User: The target is a C2H2-type domain-containing protein from Methanomicrobiales.

Target sequence: MKAEQSDPKTHRPVVEIGTRESALCTICNVGTALERLHEVRKHVRGDHKRRLDDVAVVLRVVALEAQAMYAISDEEARAALRRERPGGG

Starting antibody Fv, with heavy (HC) and light (LC) chains each numbered sequentially: VH: QVQLQQSGPRLVRPSQTLSLTCAISGDSVSSIGSFWSWIRQSPSRGLEWLGRTYIFGRWRNYYAVSVKSRITVNPDTSRNQFTLQLNSVTPEDTALYYCAREDLTDGLQLYFQYWGQGTLVTVSS VL: QSALTQPASVSGSPGQSITISCTGTSSDVEDLASVSWYQQHPDKAPKVLLYDVSKRPSGVSSRFSGSKSGNTASLTISGLQAEDQADYHCSSIDSSGLNVFGGGTKLTVL

The predicted pose of the binder on its target:
Amino acid sequence: MKAEQSDPKTHRPVVEIGTRESALCTICNVGTALERLHEVRKHVRGDHKRRLDDVAVVLRVVALEAQAMYAISDEEARAALRRERPGGG
Amino acid sequence: QVQLQQSGPRLVRPSQTLSLTCAISGDSVSSIGSFWSWIRQSPSRGLEWLGRTYIFGRWRNYYAVSVKSRITVNPDTSRNQFTLQLNSVTPEDTALYYCAREDLTDGLQLYFQYWGQGTLVTVSS
Amino acid sequence: QSALTQPASVSGSPGQSITISCTGTSSDVEDLASVSWYQQHPDKAPKVLLYDVSKRPSGVSSRFSGSKSGNTASLTISGLQAEDQADYHCSSIDSSGLNVFGGGTKLTVL
């Protein structure tokens, strides 16, 4: 949560939870979680793969709702989803 | 396998409400990640998406601008189905109506994976 | 009319490759990052051929491929066969999360 009001000289926005930047961060973090989930998926049996796929679906809906709340374009949302792809993904 | 079975009247008089039902088997209307839509098709306008409902925390609805003032899409969890209600119909609403399930991809795209069989609805006096 | 423009018809001979275009005509769909394609035979419901521009669901022939350049997405059918004669529809989601369809393309196999 941002703690201060916008300063007219700097044009900095008030920091707040539930902002467009917060939504982009959520999408990025979902992307990171999905990559780590994919790495685990490689090492489990088929029935557990299905359970991991169910979790992945929930994560994607979280990202979709964040995108929709702030009218983030598909291209920007995809970029956010994929820009933090650490190795081992 | 997911199957969508449509039902409802095929003739509706102008100014009345068009009501169609889509029964779901092989999935739950309450499944997270399943999005439930109505689409219609006419020779003059082609395929036209009308609206969707899905649950995530609470039931969410999105409607096409062209019908937003007249449309309601409702889930029915006890019967595992969802319905279309379109109020104040005119002959312009004559079309082949489909229900569909949209799936969410890893690229955050929705696409229509499963379709009902279609219901031709005629709006005439 | 539709925010997605398709040619009304295309034709080709068996064995040829043909391409069907889908062009965004408003700012809401100029980013065609999420285009899907549907094949519809007469008196049948549409069937998804491609989603996410170029991905094929299980059971869809590799003769169907998709691409995107700028505001135009393309469906390419290689090795054209008689059963490919059908209507083809593109679809995308606008910036408000609302689905839109192209006007459709009738493919005739000569």

Reply: All structures and outcomes here are computed predictions, untested by experiment.

User: Does combining HC F56L, HC G107N and LC S95L make the antibody less effective at binding?

Reply: No, it is predicted to be about equally effective. The smaller HC Leu56 keeps target Val61 and Val62 but loses Val58 and Glu65. HC Asn107 adds packing against target Arg78, and LC Leu95 against target Ala71 and Ser73. Gains and losses may cancel, and the start remains the working design.

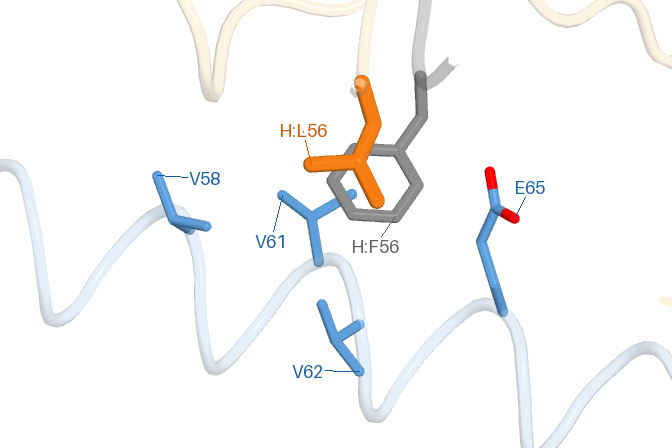
HC F56L, old side chain gray and new orange, with target Val58, Val61, Val62 and Glu65 in blue. The close-ups each come from a single predicted structure, whose polar contacts are dashed; the text follows the consensus of the predictions, so the two can differ.

User: Rank HC G107N plus LC E30R against the working design: which binds more strongly?

Reply: The mutant is predicted to be stronger and becomes the working design. HC Asn107 keeps glycine's backbone hydrogen bond to target Arg78 while also resting against that residue. LC Arg30 only grazes target Ile72 and Ser73, but its positive charge may suit the acidic Asp74 and Glu75 nearby. Either substitution could be responsible.

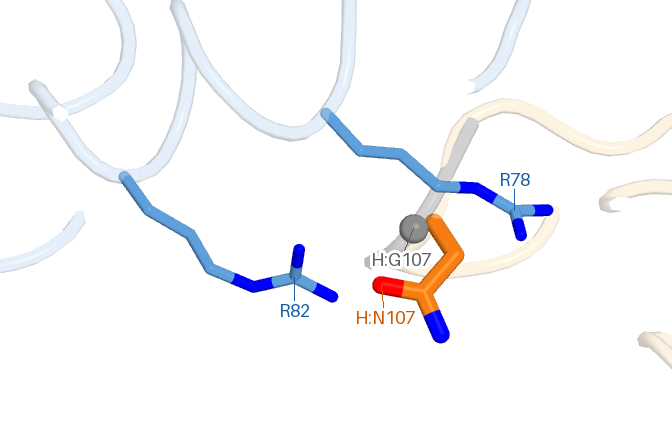
HC G107N with target Arg78 and Arg82.

User: What happens to binding with HC Y54M and LC D31R?

Reply: Predicted binding gets much weaker. In the working design, HC Tyr54 hydrogen-bonds to target Glu65, and LC Asp31 to the backbone of target Glu75. Losing those bonds may matter, but the mutant cannot be placed reliably on the target, so its contacts are unknown.

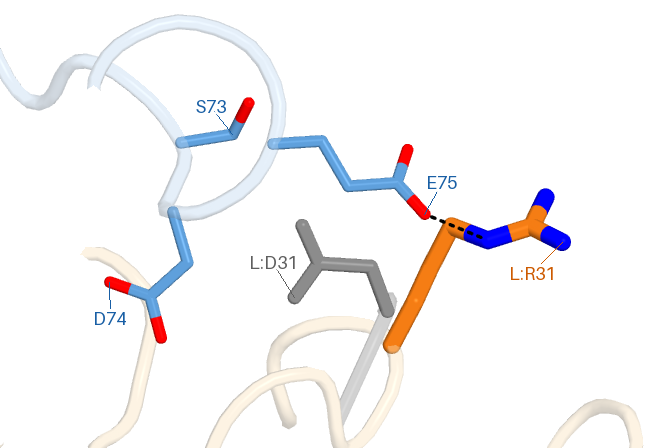
LC D31R with target Ser73, Asp74 and Glu75.

User: Do HC L104M, HC L108R and LC D31S make binding less effective?

Reply: Yes, far less in the predictions. HC Met104 trades target Leu64 for Val57. HC Arg108 gains target Leu64 and a hydrogen bond to Gln67 but leaves Leu81, bringing charge to a largely nonpolar spot. LC Ser31 loses the bond to target Glu75, and LC Ser34 its bond to target Asp74. No single substitution can be blamed.

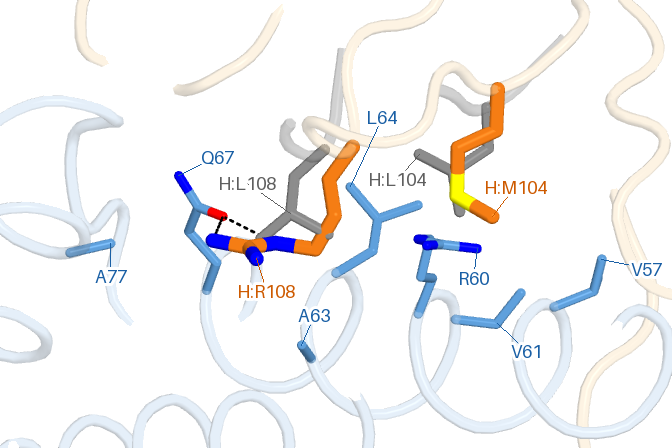
HC L108R and L104M with target Val57, Arg60, Val61, Ala63, Leu64, Gln67 and Ala77.

User: Which binds more strongly, the working design or a mutant with HC N107S and L108Y?

Reply: The working design, by a wide predicted margin. HC Tyr108 reaches more of the target than leucine does, adding Leu64, Gln67 and Ala77. However, HC Ser107 lets go of target Arg78, and HC Leu104 of target Leu64. The bulky ring may displace its loop, so extra contacts need not help.

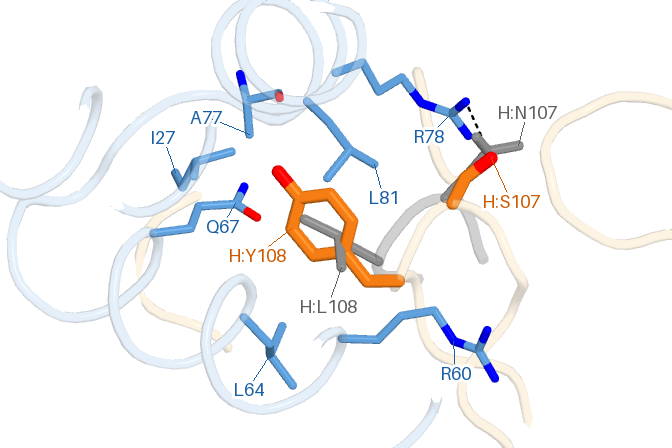
HC L108Y and N107S with target Ile27, Arg60, Leu64, Gln67, Ala77, Arg78 and Leu81.

User: What if we go with LC D31H, S34D and S95L?

Reply: Modelled binding gets weaker. LC His31 loses the bond to the target's Glu75 backbone, and LC Asp34 replaces a hydrogen bond to target Asp74 with a probably repulsive negative charge. LC Leu95 settles against target Ser73, apparently without compensating.

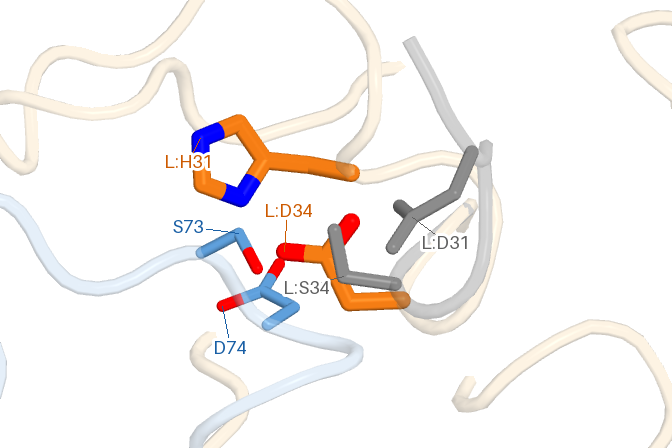
LC D31H and S34D with target Ser73 and Asp74, the old binder overlaid on the new pose.

User: Does LC I93K render the antibody less effective?

Reply: No, it is predicted to bind more effectively, and the substitution is kept. Isoleucine hardly reaches target Asp74, whereas lysine forms a salt bridge with it. A long, positive side chain meeting this acidic patch plausibly explains the gain.

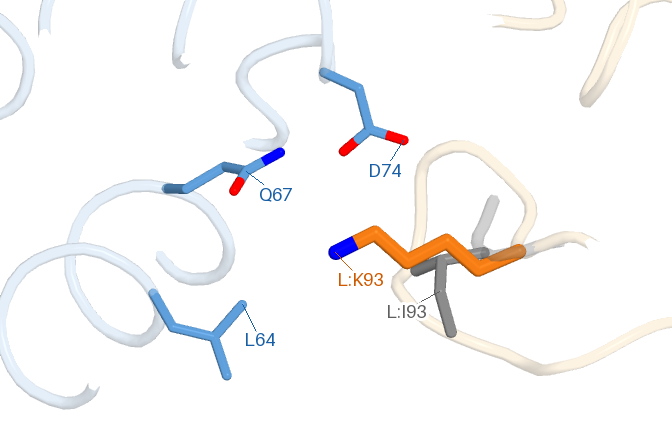
LC I93K with target Leu64, Gln67 and Asp74.

User: How does a mutant with HC R58S, HC Q109S and LC V35A rank against the working design?

Reply: It appears stronger in the predictions, so all three carry forward. Neither HC 58 nor LC 35 steadily touches the target before or after, and HC 109 merely shifts from brushing target Asp74 to brushing Arg78. Elsewhere, HC Asn107 picks up its backbone bond to target Arg78 again, while HC Phe56 leaves target Glu65. Smaller side chains may help the loops settle, but the contacts offer no clear explanation.

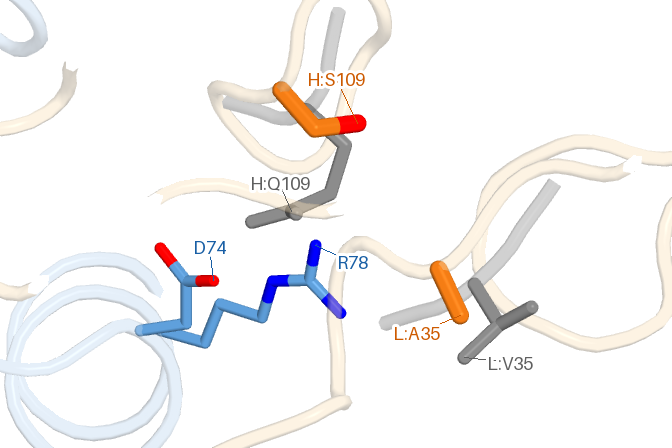
HC Q109S and LC V35A with target Asp74 and Arg78.

User: What happens with HC T105S?

Reply: Very little; predicted binding is roughly unchanged, and threonine stays. Both residues only skim target Arg60, suggesting that threonine's methyl group contributes little.

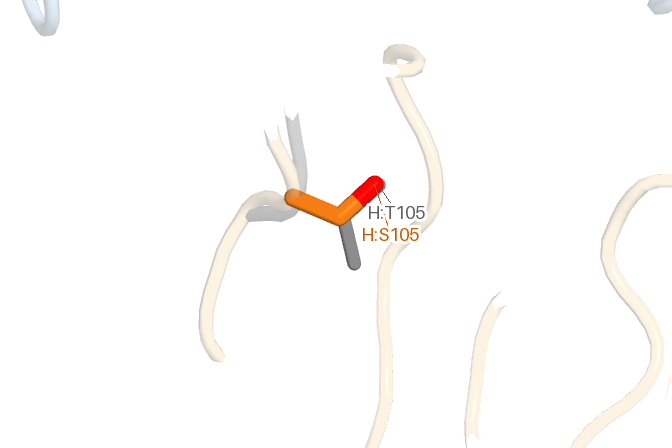
HC T105S, with no target residue close enough to draw.

User: Do HC S109R, HC L110W and LC S96Y reduce binding?

Reply: Yes, the computed drop is large. HC Arg109 presses against target Arg78, bringing positive charges together, and HC Asn107 loses its backbone bond there. HC Trp110 makes fuller contact with target Leu64, while LC Tyr96 finds no steady partner. Repulsion is a plausible cause, though added bulk may contribute.

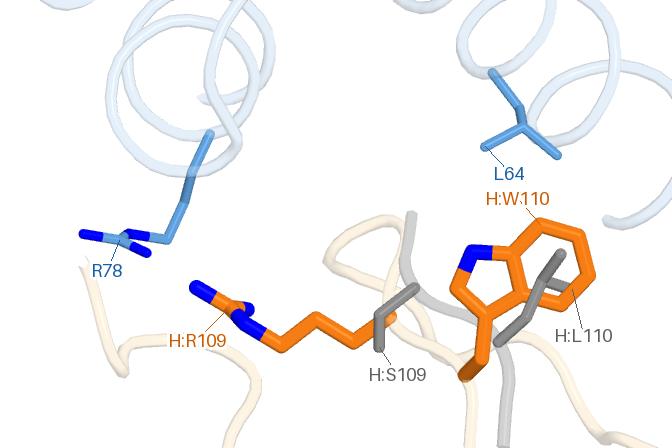
HC S109R and L110W with target Leu64 and Arg78.

User: Rank HC L104D plus D106Q against the working design.

Reply: The working design is expected to bind more strongly. The salt bridge to target Arg60 simply moves from HC 106 to HC 104, at the cost of leucine's packing against target Arg60, Val61 and Leu64. HC Phe35 also loses target Leu64. The lost hydrophobic cover probably hurts.

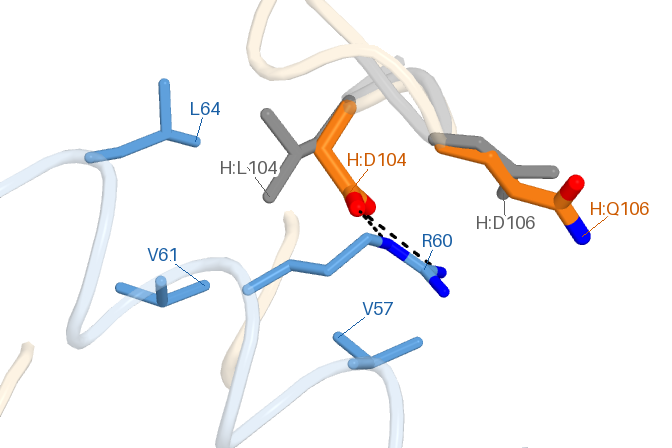
HC L104D and D106Q with target Val57, Arg60, Val61 and Leu64.

User: What does HC I55Y do to binding?

Reply: It stays about the same in the predictions, so isoleucine is retained. Neither side chain makes lasting target contact, which may be why the ring is tolerated.

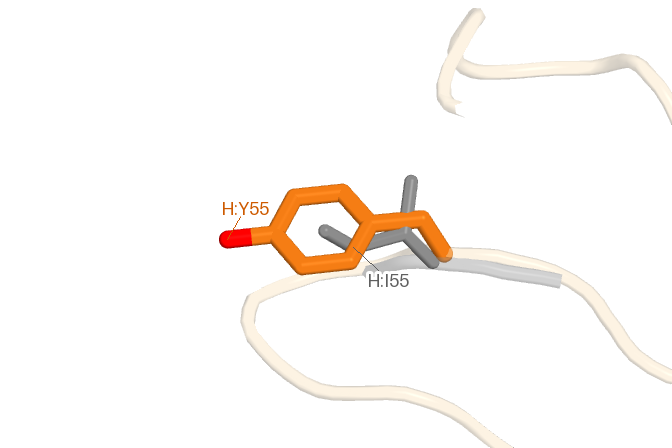
HC I55Y, with no target residue near enough to show.

User: Does LC S34T make binding less effective?

Reply: Yes, that is the prediction. Serine hydrogen-bonds to target Asp74 and Arg78, whereas threonine only leans on Asp74. Target Arg78 also loses its bonds to LC Asp52 and HC Asn107, and target Arg60 its salt bridge to HC Asp106. The extra methyl seems to upset a closely fitted polar network.

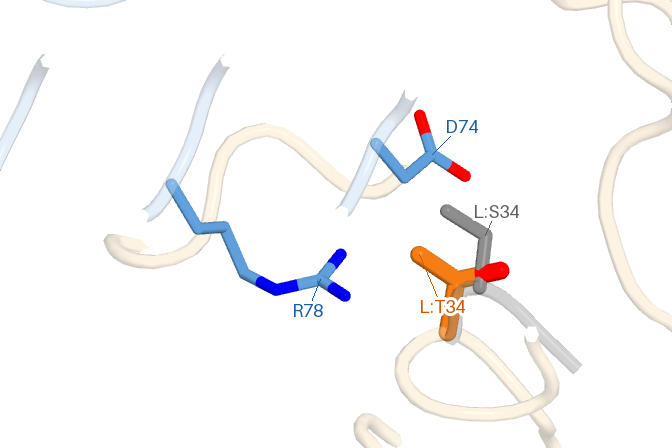
LC S34T with target Asp74 and Arg78.

User: Which is stronger, LC K93D or the working design?

Reply: The working design has the stronger predicted binding. LC Asp93 gives up lysine's salt bridge and packing with target Asp74, and LC Asp31 loses its hold on that residue too. This supports a preference for positive charge at LC 93.

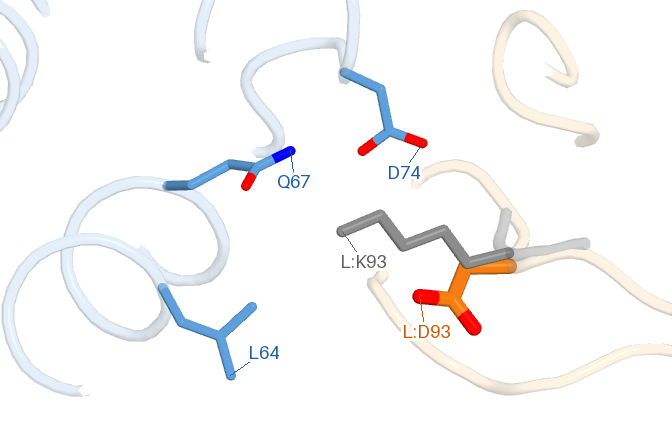
LC K93D with target Leu64, Gln67 and Asp74.

User: What happens if we go with LC D31E and S95K?

Reply: Computed binding is roughly unchanged, and neither is adopted. LC Glu31 preserves the hydrogen bonds to the target backbone at Asp74 and Glu75 and adds one to Ser73. LC Lys95 has no stable contact, suggesting that a positive charge needs the right placement to help.

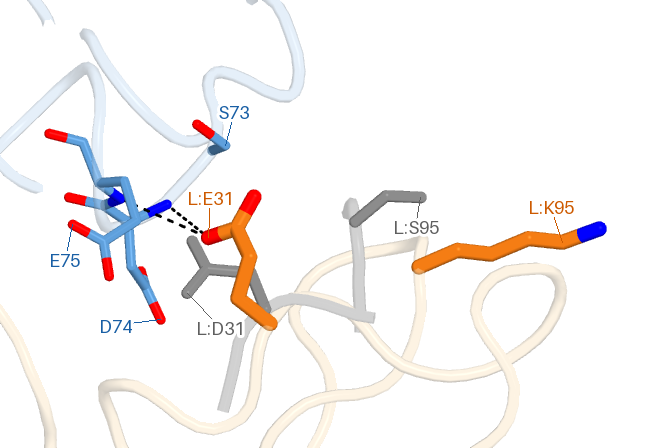
LC D31E and S95K with target Ser73, Asp74 and Glu75.

User: Which design is best overall?

Reply: The one carrying HC R58S, G107N and Q109S with LC E30R, V35A and I93K. It is predicted to bind far better than the start, with a confidently modelled interface.

Its sequence: VH: QVQLQQSGPRLVRPSQTLSLTCAISGDSVSSIGSFWSWIRQSPSRGLEWLGRTYIFGSWRNYYAVSVKSRITVNPDTSRNQFTLQLNSVTPEDTALYYCAREDLTDNLSLYFQYWGQGTLVTVSS VL: QSALTQPASVSGSPGQSITISCTGTSSDVRDLASASWYQQHPDKAPKVLLYDVSKRPSGVSSRFSGSKSGNTASLTISGLQAEDQADYHCSSKDSSGLNVFGGGTKLTVL

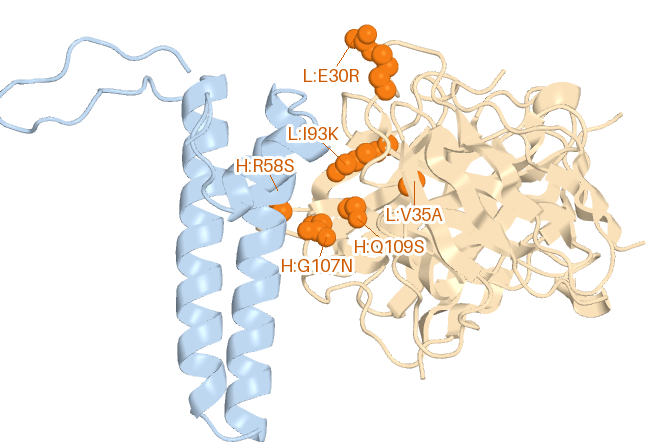
The final complex, target pale blue and binder pale orange, with side chains that differ from the start as orange spheres.

User: What does this target want from a binder?

Reply: The predictions favor hydrophobic side chains along the target helix from Val58 to Leu64, supplied by HC Phe35, Phe56, Leu104 and Leu108. Polar partners flank them: HC Asp106 for target Arg60, and HC Tyr54 and HC Arg60 for target Glu65.

The target's Asp74 and Glu75 suit well-placed lysines, LC Lys93 and the framework's LC Lys68 respectively, with the clearest evidence at LC 93. Target Arg78 is held by LC Asp52 and backbone bonds from HC Asn107 and LC Ala33, while the small LC Ser34 links it to target Asp74. An acid at LC 31 appears acceptable despite nearby negative charge, probably because it bonds to the target backbone.

The predictions argue against threonine at LC 34 and aspartate at LC 93. Less certainly, because these substitutions come in groups, they disfavor charge or extra bulk at HC 104 and 108, arginine at HC 109, an acid at LC 34, and removing the acid at LC 31.